Designing a minibinder against Fructobacillus lumazine synthase

The target is 6,7-dimethyl-8-ribityllumazine synthase from Fructobacillus.

Target sequence: MLSQSEKPVAIIVSDFNTAITEPLVTGAITQLQQQGLTEDEMVVVHVPGALEIPAVAQKLVDSERFSGLICLGAVIQGETDHYQVVVNQTVSQIANLARVSPIPVVNGVLTTNTFDQAVQRSGGKAGNKGFEVAGSLLLMRSLYEQLAML

Starting binder sequence: MSERERRAAESVREQRELFRRLLERLARGEVFAVIENVSGRILAVFLPDGELREMRSPADVEAFLAS

Predicted structure:
């Protein structure tokens, strides 16, 4: 069994809005590589939509094979109340898992009112959320390791 | 292009096609998740019942898609 610092990071991505989520994944990979992770230290896990992220994330935590999870997706407000249900369930379940998980779990799921807002946060004028949360993951991983030594 | 480079390019195209077919299954709800490494190699799928099916080679993926 690998140590926490030697186990790969998993990027869990919803394939619903791929025009948004592909750049998010690219941003996350770029950050991890800049911080020294090799190709063998990263995997990408594709799920159909944002609602499937928490269940897969839980299974990955339970497997004990990963050192951290990055959740990526894009939920863009449409016509109906369904948007709020998807957002609330996704955010709440990821946060609940992150709170009790022995490895860090970071939420990079975009929830925006418009498609353009999501574009701007996935490599546009407002930066790349995937890049940002991957940096947060590595900081949290270091923190968890330090806390375990106390 | 060298023979080694030609074989590598053919392998990448084959893996992309298998990946595309798996994503079609993912979109239809016939698989729950598809796991790949950064270079695009398919490592595993989650079935809807929660079973993880490891893919040790492209042949494993082809057998899964044929079933």
């Amino acid at each position: 069994m690998l140590s926490q610092s030697e186990k790969p990071v998993a990027i869990i991505v919803s394939d619903f809005n791929t025009a948004i989520t592909e750049p998010l994944v690219t941003g996350a990979i770029t950050q991890l590589q800049q911080q020294g992770l090799t190709e063998d230290e990263m995997v990408v896990v594709h799920v159909p939509g944002a609602l499937e992220i928490p269940a897969v994330a839980q299974k990955l935590v339970d497997s004990e094979r990963f050192s951290g999870l990055i959740c990526l997706g894009a939920v863009i407000q449409g016509e109906t109340d369904h948007y709020q249900v998807v957002v609330n369930q996704t955010v709440s379940q990821i946060a609940n898992l992150a709170r009790v998980s022995p490895i860090p779990v970071v939420n990079g799921v975009l929830t925006t009112n418009t498609f353009d807002q999501a574009v701007q946060r996935s490599g546009g004028k407002a930066g790349n959320k995937g890049f940002e949360v991957a940096g947060s993951l590595l900081l949290m991983r270091s923190l968890y390791e330090q806390l375990a030594m106390l | 292009m060298s023979e080694r480079e030609r074989r590598a390019a053919e392998s990448v195209r084959e893996q992309r096609e298998l990946f595309r077919r798996l994503l079609e299954r993912l979109a239809r709800g016939e698989v729950f998740a598809v796991i790949e490494n950064v270079s695009g190699r398919i490592l595993a799928v989650f079935l809807p019942d929660g079973e993880l099916r490891e893919m040790r080679s492209p042949a494993d993926v082809e057998a899964f898609l044929a079933s």

All complexes here are computer models, and the binding outcomes drawn from them are predictions, not measurements.

1. The first mutant, M55→F in a loop of the binder, was a better predicted binder than the starting design. Neither side chain held a steady contact with the target, and the binder's E36 actually lost its packing against target V44, so the contacts do not explain the gain. F55 was carried forward in the best design so far.

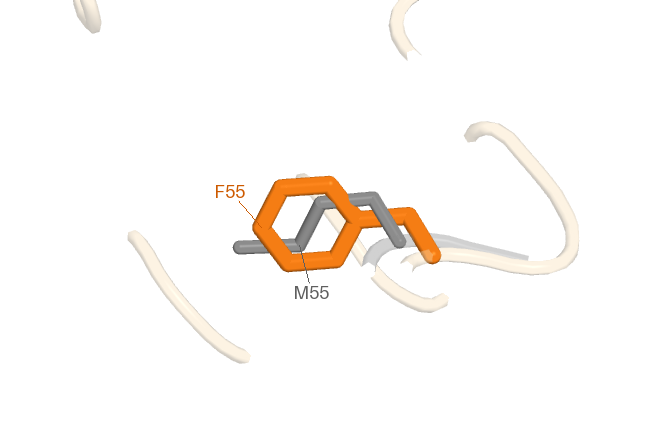
The M55→F change, with the old side chain in gray and the new in orange; target residues are blue in these close-ups, though none is near enough to appear here. Throughout, dashed lines are the polar contacts of just the one model drawn; the discussion ignores those that don't recur across predictions.

2. L26→W, in the binder's first helix, gave a far poorer predicted binder than the best design so far. Tryptophan lay against the same target residues as leucine had, H46, V47 and P48, and the binder's E36 regained target V44. Nothing there accounts for the drop, though the large, rigid indole may have fitted the site badly. L26 stayed.

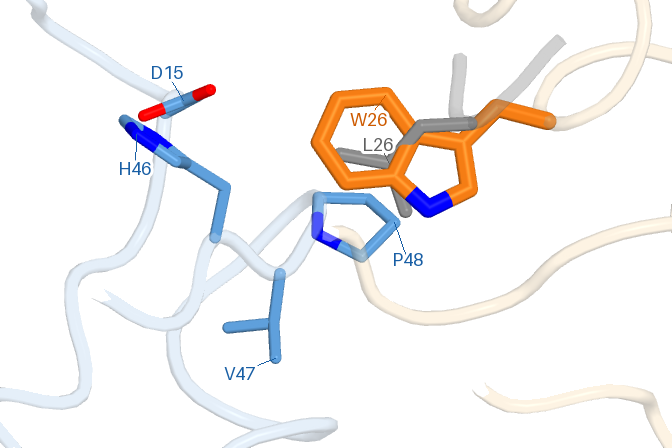
L26→W beside target D15, H46, V47 and P48.

3. With V38→K, in the loop after the first strand, the mutant was a much poorer predicted binder. Valine had rested on target I29, E39 and M42. Lysine kept these neighbors and reached Q33, but formed no salt bridge with E39. Putting an unpaired charge against the nonpolar I29 and M42 was probably costly, and valine was kept.

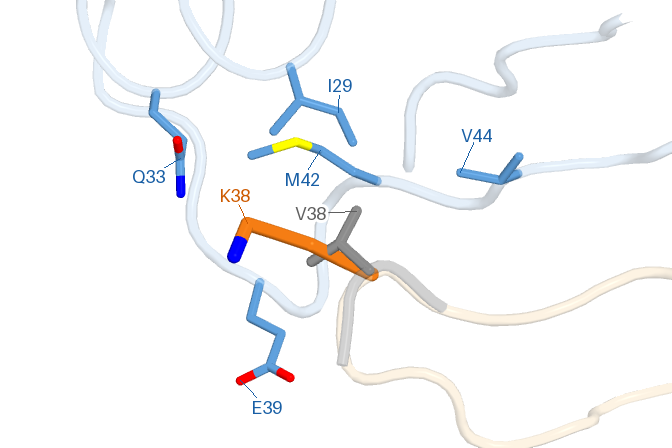
V38→K with target I29, Q33, E39, M42 and V44.

4. Changing the second strand by F46→E also made a far poorer predicted binder. The phenylalanine had covered target K59 and L60, whereas glutamate offered only a salt bridge to K59. The binder's F32 also came away from target A55 and V56, and its I35 from target V43. An exposed ion pair seems to have been little compensation for the lost hydrophobic packing, and the change was dropped.

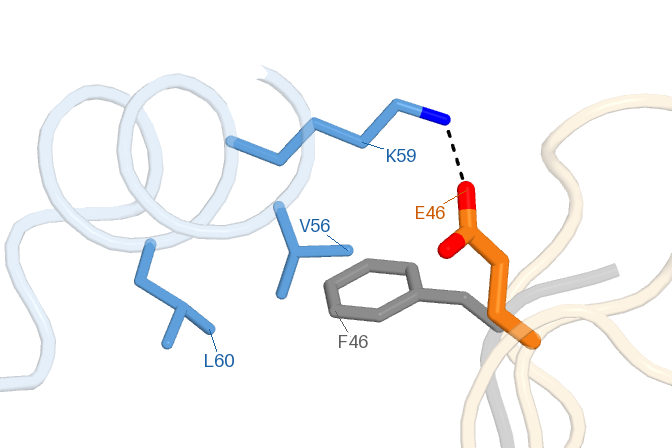
F46→E next to target V56, K59 and L60.

5. The mutant combining E36→Y, V38→L, L52→F and E54→S was a far poorer predicted binder. In the best design so far, E36 hydrogen-bonded to the target's V44 backbone and to H46, and V38 sat on the target's I29 patch. On the third strand, L52 grazed target R65 while E54 formed a salt bridge with it. The mutant could not be placed reliably on the target, so its contacts are unknown and no single change can be blamed. None was kept.

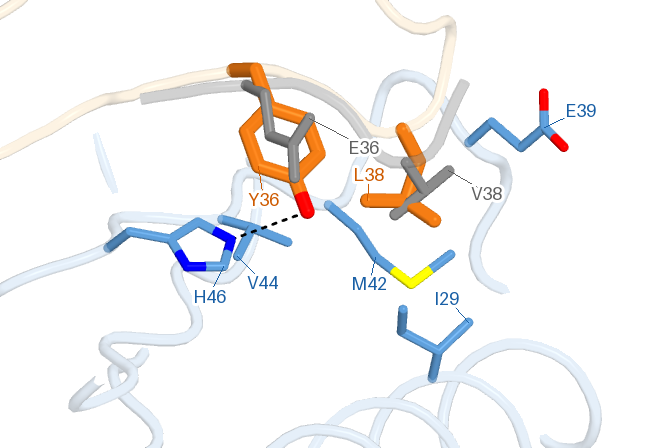
V38→L and E36→Y with target I29, E39, M42, V44 and H46.

6. F19→Q, L26→Y, F32→Y and A33→N together likewise produced a much poorer predicted binder. From the helix, F19 and L26 had both leaned on target H46. From the first strand, F32 had met target A55, V56 and K59, and A33 had met V56. All four changes added polar groups to nonpolar contact positions, which may be why the model found no dependable binding arrangement. The set was discarded.

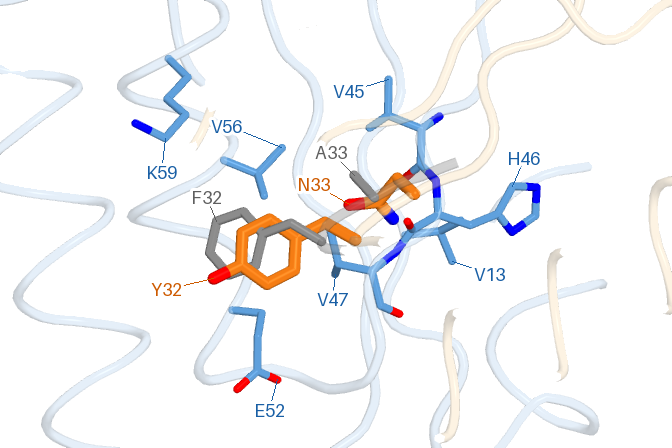
F32→Y and A33→N, laid onto the earlier design's pose, near target V45, H46, V47, V56 and K59.

7. A mutant carrying F19→Q, N37→S, F46→E and G50→W was a poorer predicted binder than the best design so far. Tryptophan, on the third strand, made substantial contact with target A55, V56 and K59, where glycine had only brushed K59. However, the binder's F32 lost A55 and V56, Q19 hardly reached target H46, and E46 hardly reached target K59. S37 gave up the asparagine's faint loop contacts with target M42 and V43. The losses apparently outweighed the new packing, and all four changes were set aside.

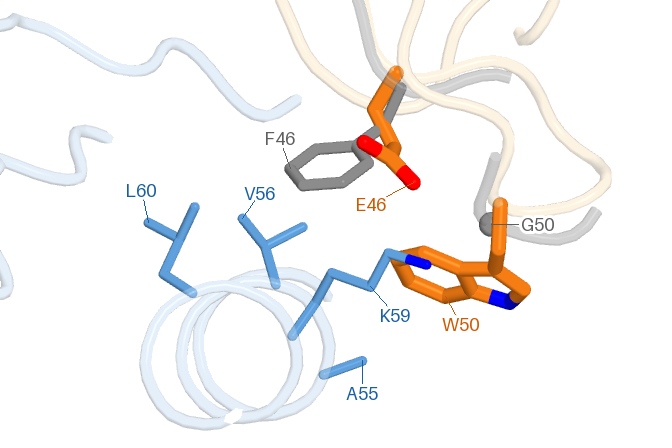
G50→W and F46→E against target A55, V56, K59 and L60.

8. E36→R, on the first strand, yielded a better predicted binder. Like glutamate, arginine made the backbone hydrogen bond to target V44 and both touched and hydrogen-bonded to target H46. It also restored packing against V44. Its longer aliphatic stem plausibly covered the valine while leaving a polar group available to the histidine. R36 joined F55 in the best design so far.

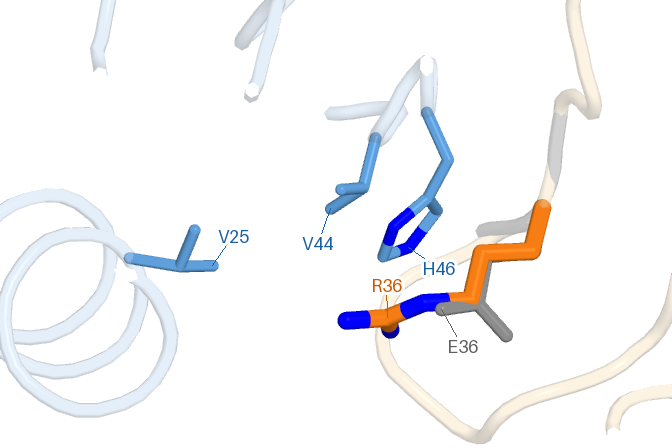
E36→R over target V25, V44 and H46.

9. After V38→L, the mutant was neither a better nor a poorer predicted binder to any clear degree. Leucine met target I29, E39 and M42 just as valine had, suggesting that this patch accepts either aliphatic shape. The best design so far retained valine.

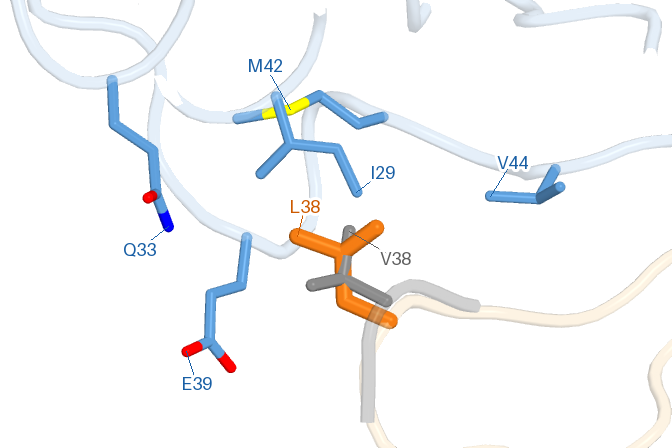
V38→L with target I29, Q33, E39, M42 and V44.

10. Making L18→Q, V38→L, F46→I and L52→F at once gave a better predicted binder. Helix position 18 had no steady target contact before or after, and L38 kept the valine's partners. Isoleucine at 46 only skimmed target V56 and L60, where phenylalanine had lain firmly on K59 and L60. Meanwhile F52 spread across target L60, S63 and R65, of which leucine had just grazed R65. The new ring may have taken over the covering of L60, but its contribution was not isolated. All four changes entered the best design so far.

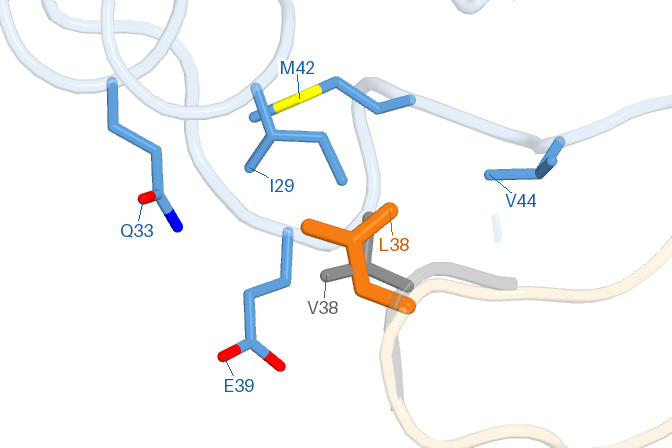
V38→L among target I29, Q33, E39, M42 and V44.

11. The I46→D mutant was a poorer predicted binder than this new best design. Aspartate traded isoleucine's light contacts with target V56 and L60 for packing and a salt bridge with K59, and the binder's F52 lost target S63 and R65. As with glutamate here, pairing with the lysine came with weaker packing nearby, which probably cost more than it returned. I46 remained.

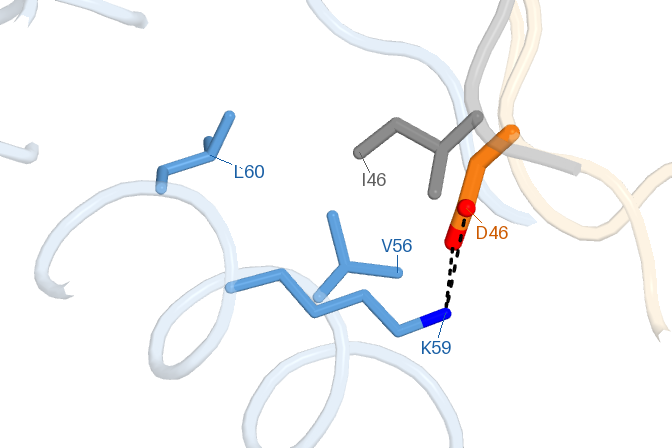
I46→D beside target V56, K59 and L60.

12. R56→V, in a binder loop, left the mutant about as good a predicted binder as before. Arginine had only glanced off target L2, and valine made no steady contact, so the position seems to contribute little to the interface. The change was not adopted.

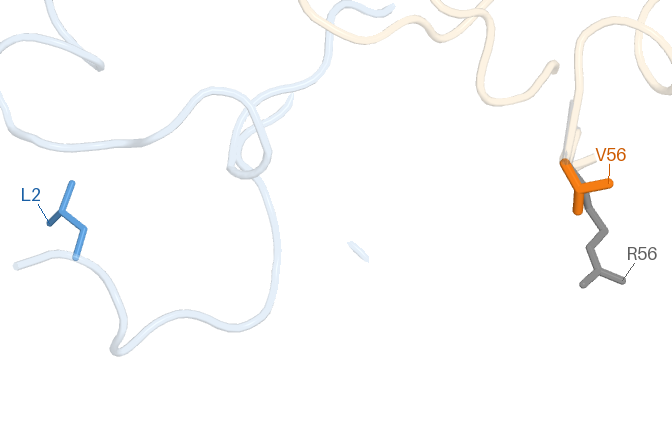
R56→V near target L2.

13. A poorer predicted binder resulted from L26→I. Leucine had spanned target H46, V47 and P48, but its isomer reached only P48. Branching closer to the backbone probably left the side chain unable to cover the same surface, despite its equal size and similar hydrophobicity. Leucine was retained.

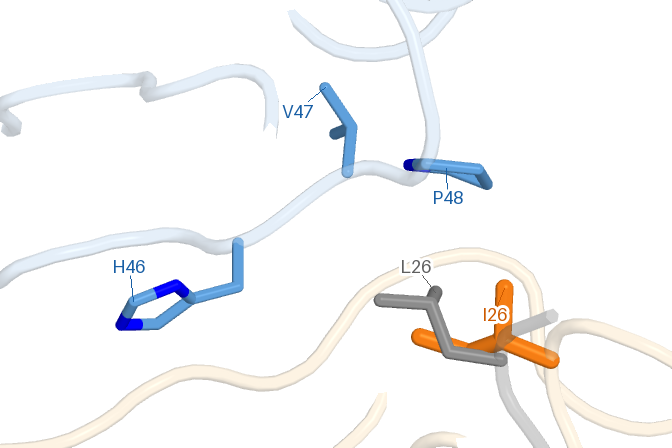
L26→I facing target H46, V47 and P48.

14. With I46→T, the mutant was a far poorer predicted binder. Threonine lay against target K59 instead of V56 and L60, and the binder's F52 lost target L60 and S63. Since uncharged threonine suffered along with both acids, the trouble here was probably polarity or lost nonpolar bulk, more than charge alone. The best design so far kept I46.

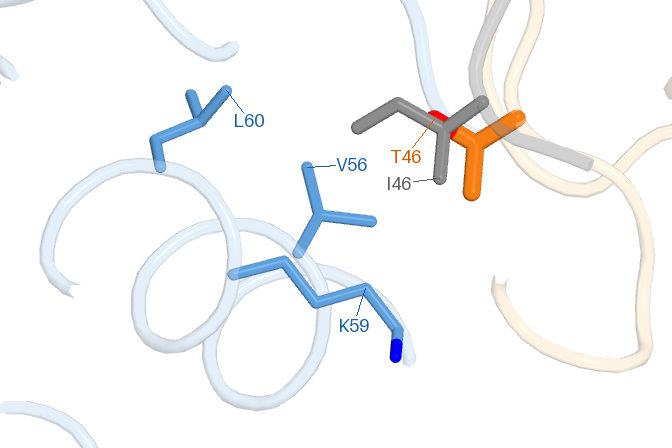
I46→T with target V56, K59 and L60.

15. V34→S, R36→M, N37→T and L38→I, along the first strand and the following loop, made a poorer predicted binder. S34 preserved the backbone hydrogen bond to target H46, and I38 kept the leucine's partners. M36 still covered target V44 and H46 but lost the hydrogen bond to H46. Position 37 shifted its faint contact from target Q4 to E39, and the binder's F52 lost target R65. The missing hydrogen bond is one possible cause among several, and none of the changes was kept.

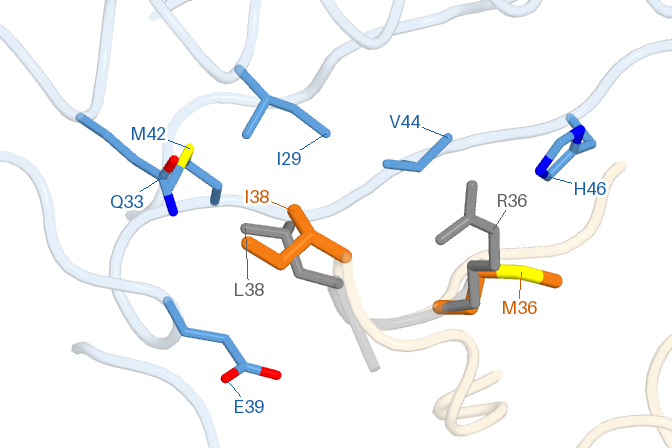
L38→I and R36→M with target I29, E39, M42, V44 and H46.

16. L26→H was a poorer predicted binder too. Histidine held on to target V47 and P48 but lost the leucine's contact with H46. Taken with tryptophan and isoleucine, this suggests a site that prefers leucine's particular shape as well as its nonpolar character. L26 again stayed.

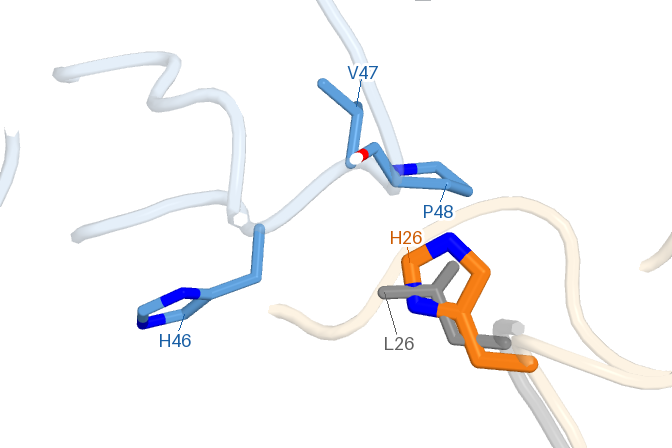
L26→H at target H46, V47 and P48.

17. The combination of V34→I, R36→A, L38→N and F52→W was a much poorer predicted binder. The backbone hydrogen bonds at 34 and 36 survived, but alanine lost all of arginine's side-chain contacts with target V44 and H46. N38 brought a polar amide to the leucine's site by target I29 and M42, and W52 kept target L60 and R65 while exchanging S63 for F66. The binder's N37 and S39 gained hydrogen bonds to target E39, which apparently did not make up for the rest. The changes were dropped, their separate effects unresolved.

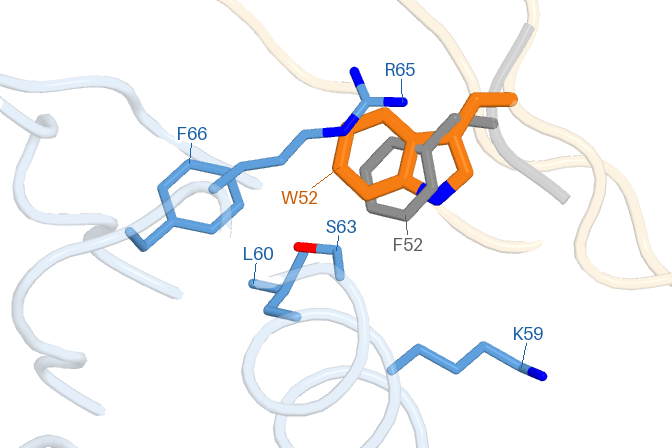
F52→W among target K59, L60, S63, R65 and F66.

18. On its own, R36→S gave a poorer predicted binder. Serine maintained the backbone hydrogen bond to target V44, but lost the packing against V44 and H46 and the hydrogen bond to H46. The long side chain thus appears to add something beyond strand pairing, and R36 was kept.

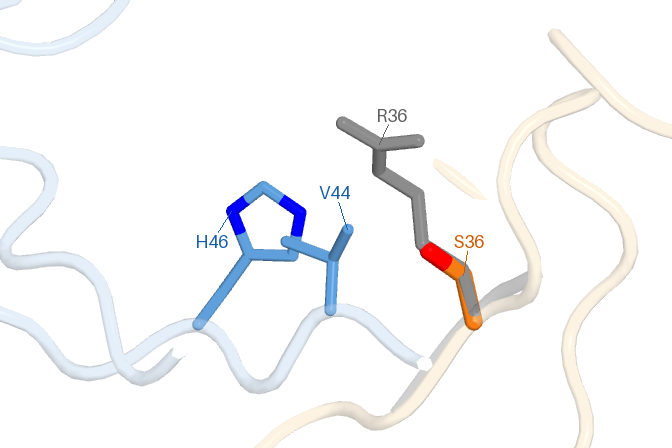
R36→S beside target V44 and H46.

The best design overall was mutant 10, carrying L18→Q, E36→R, V38→L, F46→I, L52→F and M55→F. It was a far better predicted binder than the starting design, with a confidently modeled interface.

Final binder sequence: MSERERRAAESVREQREQFRRLLERLARGEVFAVIRNLSGRILAVILPDGEFREFRSPADVEAFLAS

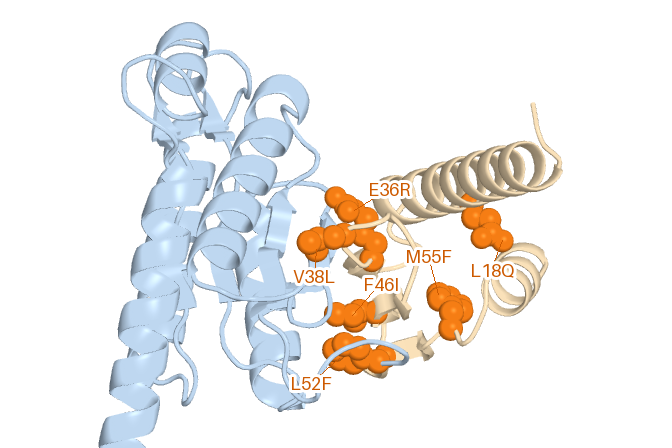
The whole final complex, with the target in pale blue, the binder in pale orange and the side chains that differ from the start as orange spheres.

For this target, the predictions favor a binder strand paired with the target's own, through backbone hydrogen bonds from binder positions 34 and 36 to target H46 and V44. Between them, the binder's I35 rests on target V43 and V45. Position 36 does best with a long side chain that both packs and hydrogen-bonds, arginine being the best tried.

Around that strand, the models favor nonpolar cover. The binder's F19 and L26 lie against target H46, with leucine preferred at 26 to tryptophan, isoleucine or histidine. Valine or leucine at 38 suits the target's I29 and M42. A hydrophobic residue at 46 goes with F52 over target L60, S63 and R65, although that ring was only ever introduced alongside other changes. The binder's A33 on target V56, L43 on target M1 and Q4, and E54 paired with target R65 complete the modeled interface.

The predictions argue against lysine at binder position 38, acidic or small polar residues at 46, and a short side chain at 36. In particular, they do not reward giving up hydrophobic packing for a salt bridge to target K59.